The target was a protein from Actinomycetes containing a phosphoribosyltransferase domain, and the sequence used may cover only one domain of it. The binding site combined helical surface, exposed strands and neighboring loops.

Target sequence: MTPRWERKRLLRLDWPAFGDAAEELARQVMDSGFQPNVIMGIARGGLPLATVLGHLLSGRVGAIGVTRNSSDDRYAERDEVEISWLVPESLEGARVLLVDDIAGDGGTLRGVRERAGRAGATEVRAAVIVVNDGCTERPDYSVFSADDWVVFPWERPPVDHHGVVEPLLLGQGHG

Starting design, a 65-residue minibinder: MTLREILEDREDPFEALVVLLAFEIVKEYASGDPEEDRERIVRIIRDVTGLSEEQARRAADILMQ

Structure prediction before any mutation:
């Protein structure tokens, strides 16, 4: 069986393309009529996007830290995502846009949506730049759909990558 | 140990960016109690970087100067 990364192309999102993607997400949010007053970045990768979207949508920027629980605790024995920290800790009455760089299987989004509701949010929606094709807990807004390895502007490519590196750009369909 | 020494050893400049962004977020939601805010920053630094509590407290103190 050939390793998946060995046969997949690597998609590079550079800083200009990241900016274009952030503007596209802001446009989708505004077009939907959703008016978030708190933009919550899912650490770590969601914080740059949250900062930009906070500016573009005139929302206050918050952040949320998550970990995937590796314990055999019965409460955490499946795909549970644990919330490590939340700023602000209360979202009472807030209209929250949760943001992340990528949504894989959707487990993080599911956990964070539930936590935001428990913190008092009256409406919660999610935006990501990249959603994987198999994501079951899908974001409300996304720019690209891809299963390829995406390297975001702040990341370095994997050192053992042997395939083609392609730019990830708006207006060039992706899947 | 200086902040630069703490963060340089991580060999991941993104960790430093995340710490700085999170610090600015905590300041925006300042509680009015500097010790409460300091503890929030310490928790975030530990989570993002994996630093020991002592190192994270030193980093937080430097940021809050």
């Amino acid at each position: 069986m050939t390793p998946r990364w060995e046969r997949k192309r690597l998609l590079r999102l550079d800083w200009p393309a990241f900016g274009d993607a952030a503007e596209e997400l802001a446009r989708q949010v505004m077009d939907s009529g959703f008016q978030p007053n708190v933009i919550m970045g899912i650490a770590r990768g969601g914080l740059p996007l949250a900062t930009v979207l906070g500016h573009l949508l005139s929302g206050r920027v918050g952040a949320i830290g998550v970990t995937r629980n590796s314990s055999d605790d019965r409460y955490a024995e499946r795909d549970e995502v644990e919330i490590s920290w939340l700023v602000p800790e209360s979202l009472e009455g807030a209209r929250v846009l949760l943001v992340d760089d990528i949504a894989g299987d959707g487990g993080t989004l599911r956990g964070v949506r539930e936590r935001a509701g428990r913190a008092g949010a009256t409406e919660v929606r999610a935006a990501v730049i990249v959603v994987n094709d198999g994501c079951t807990e899908r974001p409300d807004y996304s720019v690209f759909s891809a299963d390829d390895w995406v390297v975001f502007p702040w990341e370095r490519p994997p050192v053992d990558h042997h395939g083609v590196v392609e730019p990830l750009l708006l207006g060039q369909g992706h899947g | 140990m200086t902040l630069r020494e703490i963060l340089e050893d991580r060999e991941d400049p993104f960790e430093a960016l995340v710490v700085l962004l999170a610090f600015e977020i905590v300041k925006e939601y300042a509680s009015g109690d500097p010790e409460e805010d300091r503890e929030r920053i310490v928790r975030i630094i530990r989570d993002v970087t994996g630093l020991s509590e002592e190192q994270a407290r030193r980093a937080a103190d430097i940021l809050m100067q």

The binder's second helix ran from target Arg44 and Trp154, past Leu47 and Pro48, to Arg60 and Val87. Its third helix lay against target Trp85. Every structure here was computed, and every verdict on binding is a prediction from a modeled interface, not a measurement. Each variant was made from, and compared with, the best design so far, called the template.

## Variant 1: positions 17 and 26

Leu17→Ile + Val26→Pro came out far behind in the prediction. No reliable binding pose emerged. In the binder's second helix, Leu17 had grazed target Pro48 and Val26 had rested on target Val87. Proline lacks the backbone hydrogen that a helix needs, making it the likelier culprit, though neither mutation was tested alone.

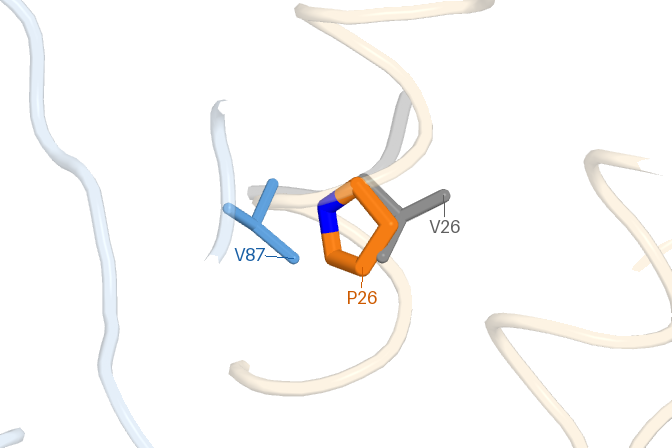
Val26→Pro beside target Val87, with the old side chain in gray, the new one in orange and target residues in blue. Here and below, any dashes link polar atoms that lie close in one sampled model; the description keeps to bonds found in a majority of the models.

## Variant 2: position 28

Glu28→Asp was predicted to strengthen binding, and this variant became the template. The shorter acid kept the salt bridge and backbone hydrogen bond with target Arg60, while binder Tyr29 lost touch with target Val61. Either acid complemented the arginine's positive charge, so the contacts did not explain the gain.

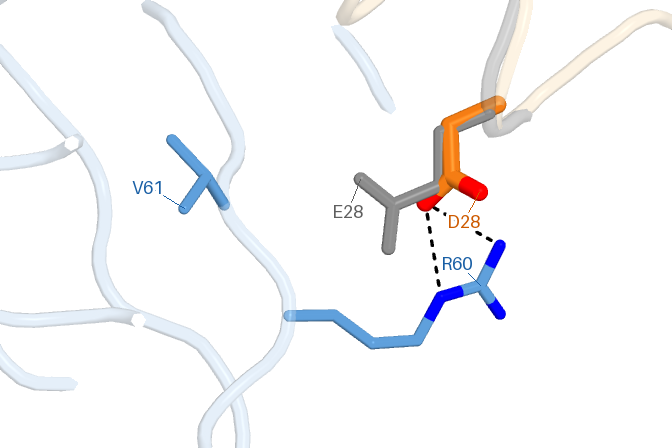
Glu28→Asp with target Arg60 and Val61.

## Variant 3: position 29

Tyr29→Phe came out behind in the prediction. In the loop after the second helix, the ring still lay against target Arg60, Val87 and Pro88 without its hydroxyl, and binder Ile25 gained contact with target Ala63. Nothing in these contacts accounted for the setback.

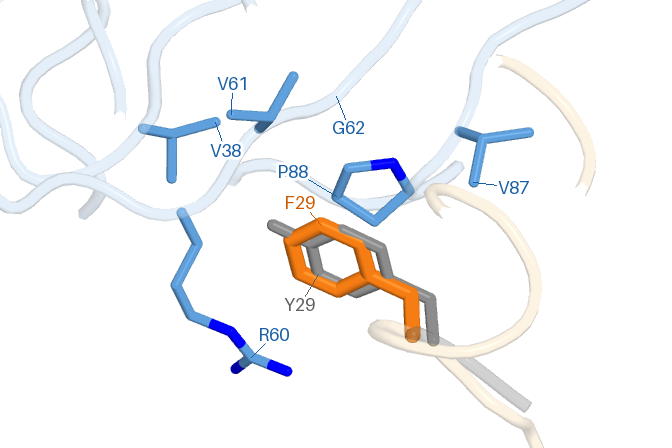
Tyr29→Phe with target Arg60, Val87, Pro88 and nearby residues.

## Variant 4: positions 14, 29 and 44

Phe14→Val + Tyr29→Phe + Ile44→Leu was predicted to weaken binding greatly. The model could not place the binder with confidence. Binder Phe14 had covered target Arg44, Gly45, Pro48 and Trp154, a span that valine probably could not fill. Binder Ile44 had leaned on target Trp85, so its change may also have contributed.

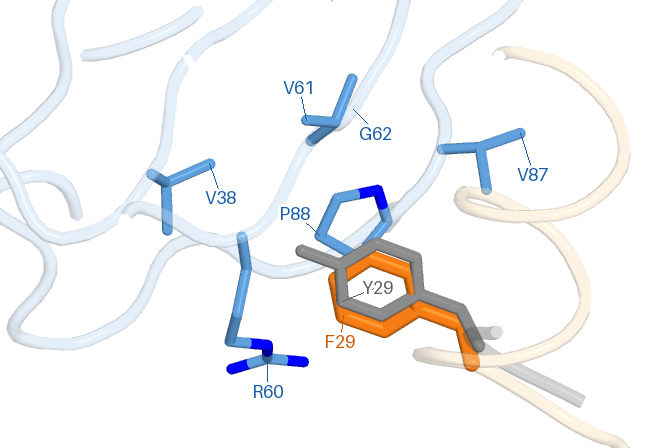
Tyr29→Phe near target Arg60, Val87 and Pro88.

## Variant 5: positions 14, 25 and 44

With Phe14→Tyr + Ile25→Met + Ile44→Arg, the design fell far behind in the prediction. It had no dependable pose. The mutations added a hydroxyl by target Pro48 and Trp154, a charge by target Trp85, and a flexible chain where binder Ile25 had fitted against target Val61, Gly62 and Val87. Any of these could have disturbed nonpolar packing.

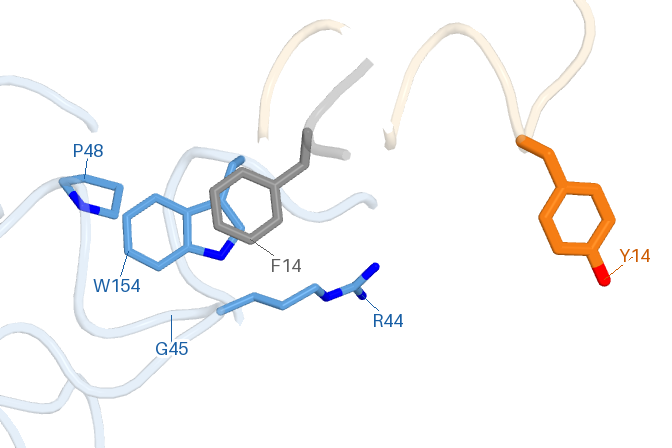
Phe14→Tyr, overlaid on the earlier design's pose, with target Arg44, Gly45, Pro48 and Trp154.

## Variant 6: positions 25 and 47

Ile25→Leu + Asp47→Arg was predicted to weaken binding sharply. No convincing complex formed. Leucine branches differently from isoleucine and may have fitted the target's strands poorly. In the third helix, Asp47 had hydrogen-bonded to and lain against target Trp85, and arginine cannot accept a hydrogen bond as aspartate does.

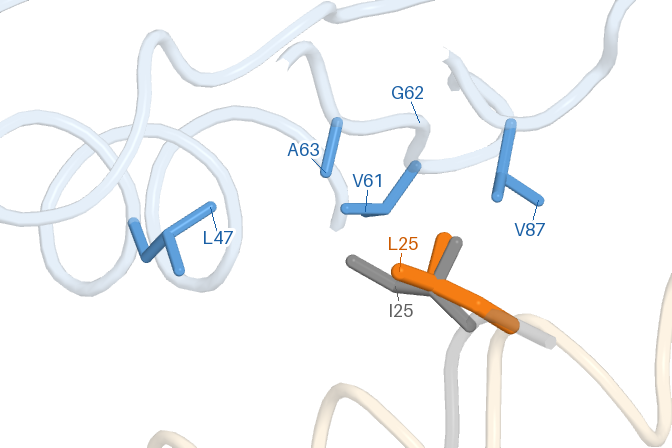
Ile25→Leu with target Leu47, Val61, Gly62, Ala63 and Val87.

## Variant 7: positions 14, 25 and 29

Phe14→Gly + Ile25→His + Tyr29→Phe landed far behind in the prediction. Its placement was uncertain. Glycine removed the ring that had met target Trp154 and tends to loosen helices, while histidine brought a polar ring to the patch around target Val61. Both were plausible causes.

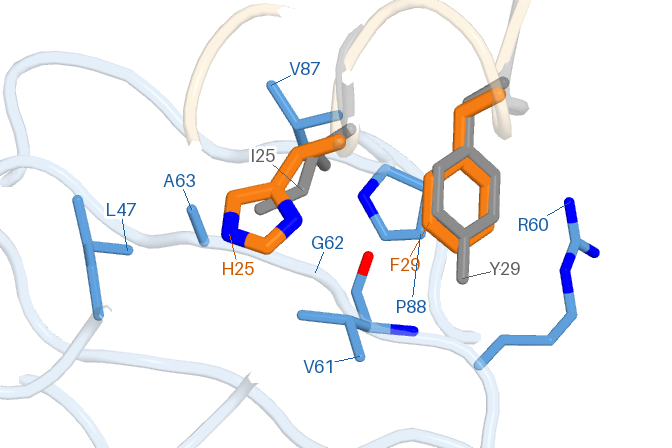
Tyr29→Phe and Ile25→His near target Arg60, Val61, Val87 and Pro88.

## Variant 8: positions 14, 25 and 29

For Phe14→Glu + Ile25→Leu + Tyr29→Asn, predicted binding was much weaker. There was no trustworthy pose to inspect. Both aromatic rings had given way to smaller polar groups, and any attraction between Glu14 and target Arg44 apparently could not offset the combined changes.

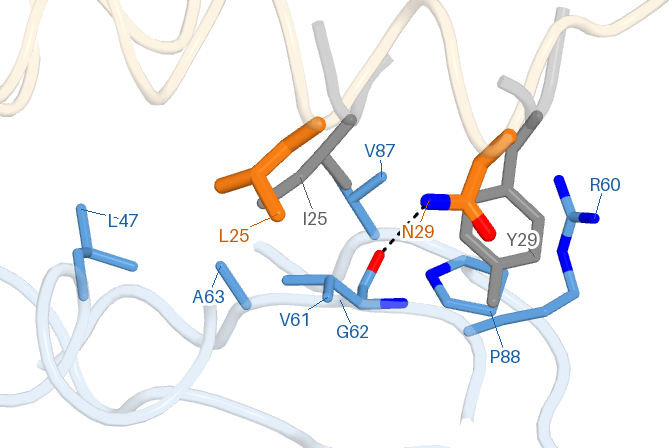
Tyr29→Asn and Ile25→Leu near target Arg60, Val61, Val87 and Pro88.

## Variant 9: position 18

Val18→Tyr was predicted to weaken binding. Valine, in the second helix, had touched target Arg44 and Leu47. Tyrosine kept Arg44, left Leu47, reached Pro48 and Trp154, and hydrogen-bonded to Trp154. Although other contacts appeared elsewhere, binder Phe14 lost its hold on target Arg44, Gly45 and Pro48, suggesting that the new ring crowded out its neighbor.

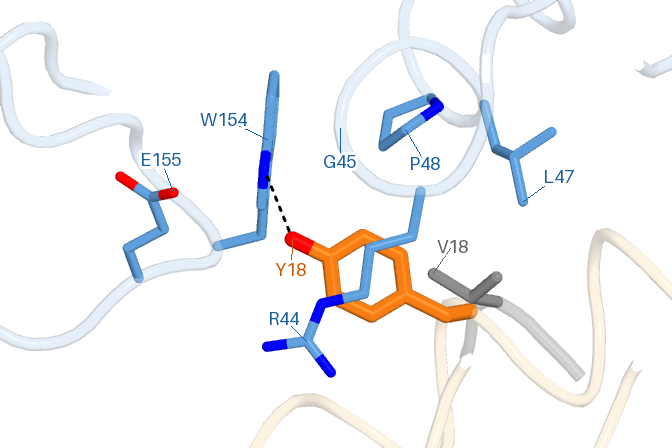
Val18→Tyr with target Arg44, Leu47, Pro48, Trp154 and nearby residues.

## Variant 10: positions 14, 25 and 26

Phe14→Tyr + Ile25→Val + Val26→Leu finished far behind in the prediction. The binder found no credible pose. Each mutation was chemically modest, but together they altered the packing at target Trp154 and Val87, toward opposite ends of the helix. Their separate effects remained unknown.

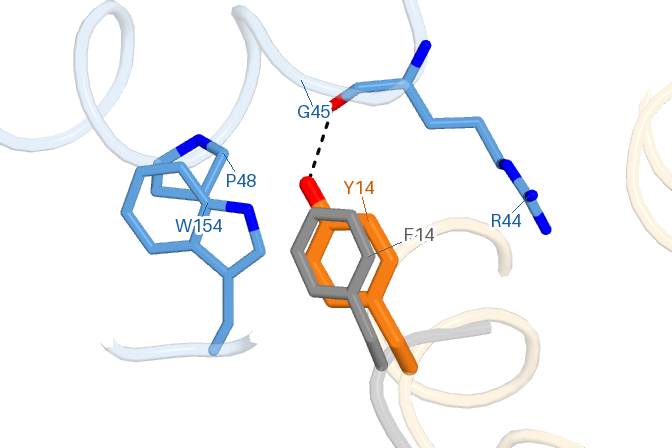
Phe14→Tyr with target Arg44, Gly45, Pro48 and Trp154.

## Variant 11: positions 15 and 29

The prediction put Glu15→Asp + Tyr29→Phe behind the template. Asp15 kept the salt bridge to target Arg44, and Phe29 added contacts with target Val38, Val61 and Gly62. However, binder Asp28 lost its salt bridge to target Arg60, and binder Val18 and Val26 slipped off target Arg44 and Val87, respectively. These losses may have outweighed the gains here and elsewhere.

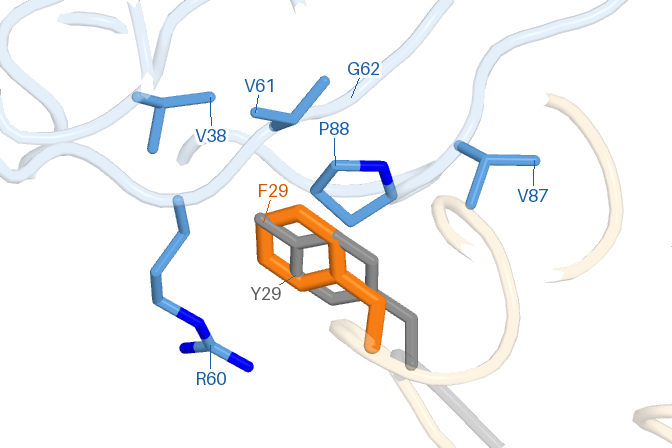
Tyr29→Phe with target Val38, Arg60, Val61, Gly62, Val87 and Pro88.

## Variant 12: positions 28, 29 and 41

Asp28→Glu + Tyr29→Phe + Ile41→Leu came out ahead in the prediction and became the template. The restored Glu28 kept the salt bridge and backbone hydrogen bond and also packed against target Arg60. Phe29 added target Gly62, while position 41, in the third helix, made no lasting target contact before or after.

Binder Leu21, Ile25 and Arg43 gained contact with target Thr51, Ala63 and Trp85, respectively, although Val26 left target Val87. Since Phe29 alone had lost ground and Asp28 had earlier beaten glutamate, the benefit probably depended on the combination.

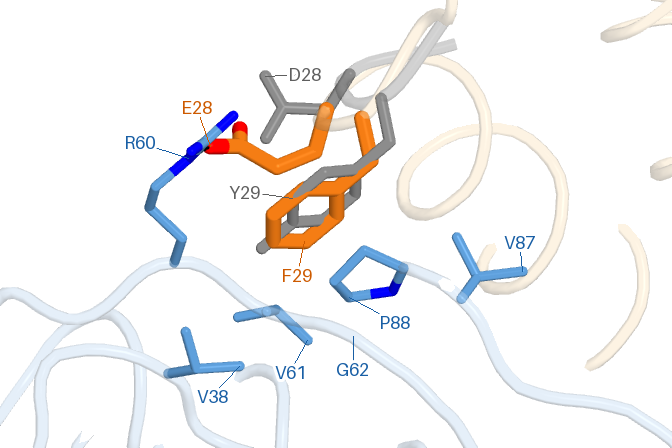
Tyr29→Phe and Asp28→Glu near target Arg60, Gly62, Val87 and Pro88.

## Variant 13: positions 17 and 28

Leu17→Gln + Glu28→Asp was predicted to weaken binding substantially. This time Asp28 kept only the backbone hydrogen bond to target Arg60, losing the salt bridge and packing. Gln17 gave up leucine's faint contact with target Pro48, and binder Phe14, Val18 and Leu21 lost target Gly45, Leu47 and Pro48, respectively. The helix may have shifted, but neither mutation could be singled out.

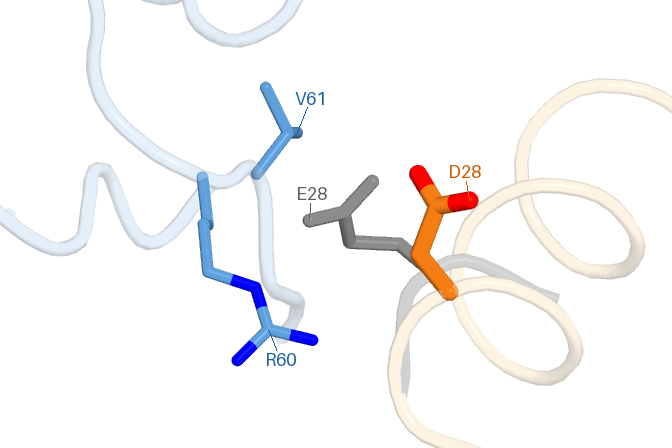
Glu28→Asp beside target Arg60 and Val61.

## Variant 14: position 43

Arg43→Asn came out about level in the prediction, so the template stayed. Arginine, in the third helix, had rested on target Trp85, which the shorter asparagine only brushed. That contact seemed to contribute little.

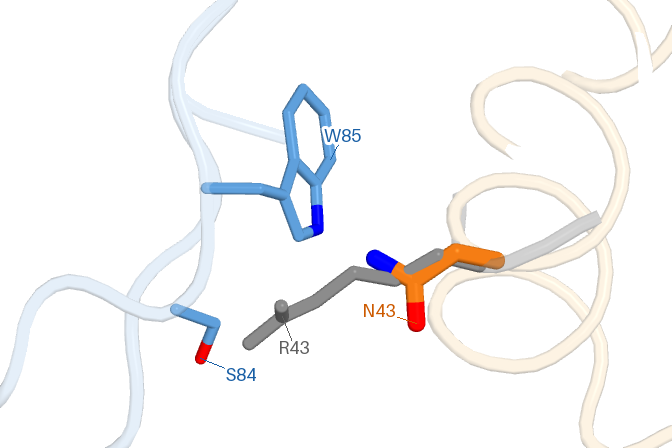
Arg43→Asn with target Ser84 and Trp85.

## Variant 15: positions 13 and 28

Pro13→Phe + Glu28→Tyr dropped far behind in the prediction. Binder position 13 traded target Arg156 for target Trp15. Tyr28 still lay against target Arg60 but without the salt bridge or backbone hydrogen bond, and binder Asp12 lost its salt bridge to target Arg44. Losing charge pairs at both ends plausibly drove the decline.

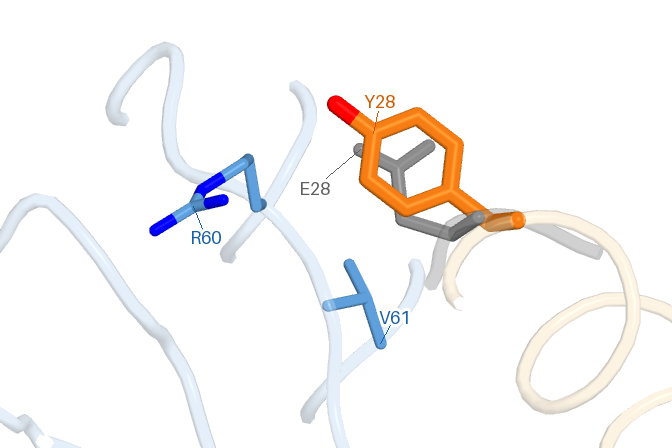
Glu28→Tyr with target Arg60 and Val61.

## Variant 16: positions 15 and 23

Glu15→Asp + Phe23→Ala was predicted to strengthen binding, giving a new template. Glu15 had by now only skimmed target Arg44, whereas Asp15 formed a salt bridge with it. Position 23, in the second helix, had no persistent target contact either way. Binder Val18 and Arg43 lost target Leu47 and Trp85, respectively. The recovered charge pair may have helped, but an indirect effect of Ala23 could not be excluded.

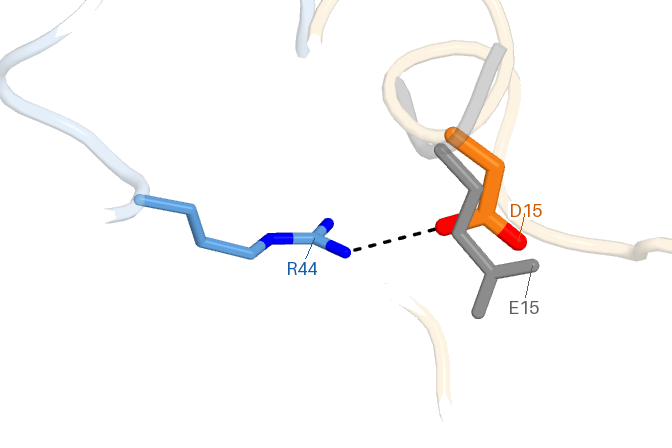
Glu15→Asp with target Arg44.

## Variant 17: positions 15, 25 and 47

Asp15→Gly + Ile25→Leu + Asp47→Ile ended far behind in the prediction. No pose could be trusted. The mutations removed the acids that had paired with target Arg44 and hydrogen-bonded to target Trp85, and reshaped the side chain facing the target's strands. Any of these could have contributed.

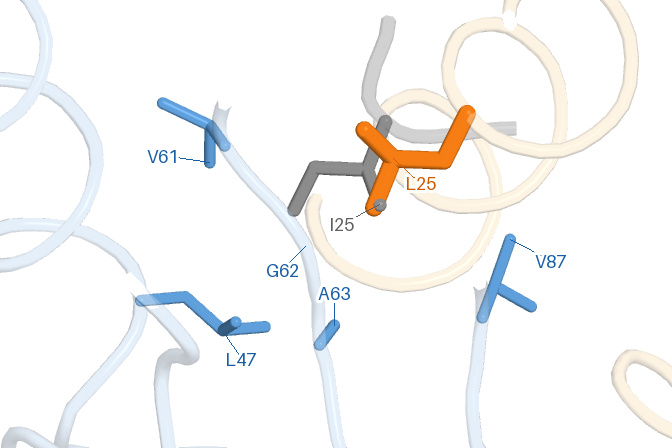
Ile25→Leu near target Leu47, Val61, Gly62, Ala63 and Val87.

## The final design

Variant 16 was the best overall, with a confidently modeled interface and predicted binding far stronger than the starting design's. It carried Glu15→Asp + Phe23→Ala + Tyr29→Phe + Ile41→Leu, with position 28 back at glutamate.

Final sequence: MTLREILEDREDPFDALVVLLAAEIVKEFASGDPEEDRERLVRIIRDVTGLSEEQARRAADILMQ

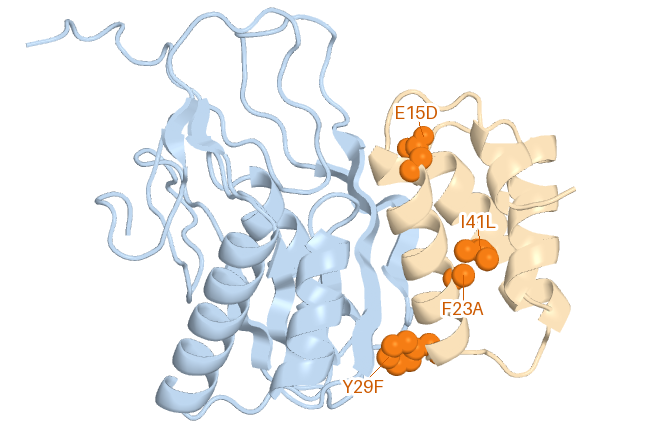
The final complex, with the target in pale blue, the binder in pale orange and side chains that differ from the start as orange spheres.

## What the predictions favored

The predictions favored a nonpolar helix face with acids at both ends. Binder Asp12 and Asp15 paired with target Arg44, and Glu28 with target Arg60, although the preferred acid length depended on the surrounding sequence. Between them, Phe14 covered target Gly45, Pro48 and Trp154, a compact Val18 left it room, Leu21 met target Leu47, Pro48 and Thr51, and Ile25 lay across the strands. An aromatic ring at binder position 29 covered target Val87 and Pro88. In the third helix, nonpolar Ile44 and hydrogen-bonding Asp47 held target Trp85 and Val48 met target Arg44, while position 43 tolerated a shorter side chain.

The predictions disfavored a bulky ring at position 18, and variants that put proline inside the second helix or lost the salt bridge to target Arg60. Every variant that replaced binder Phe14, Ile25, Ile44 or Asp47 lacked a reliable pose. Those replacements always came with other mutations, so keeping these residues was the cautious reading, with none shown to be essential by itself.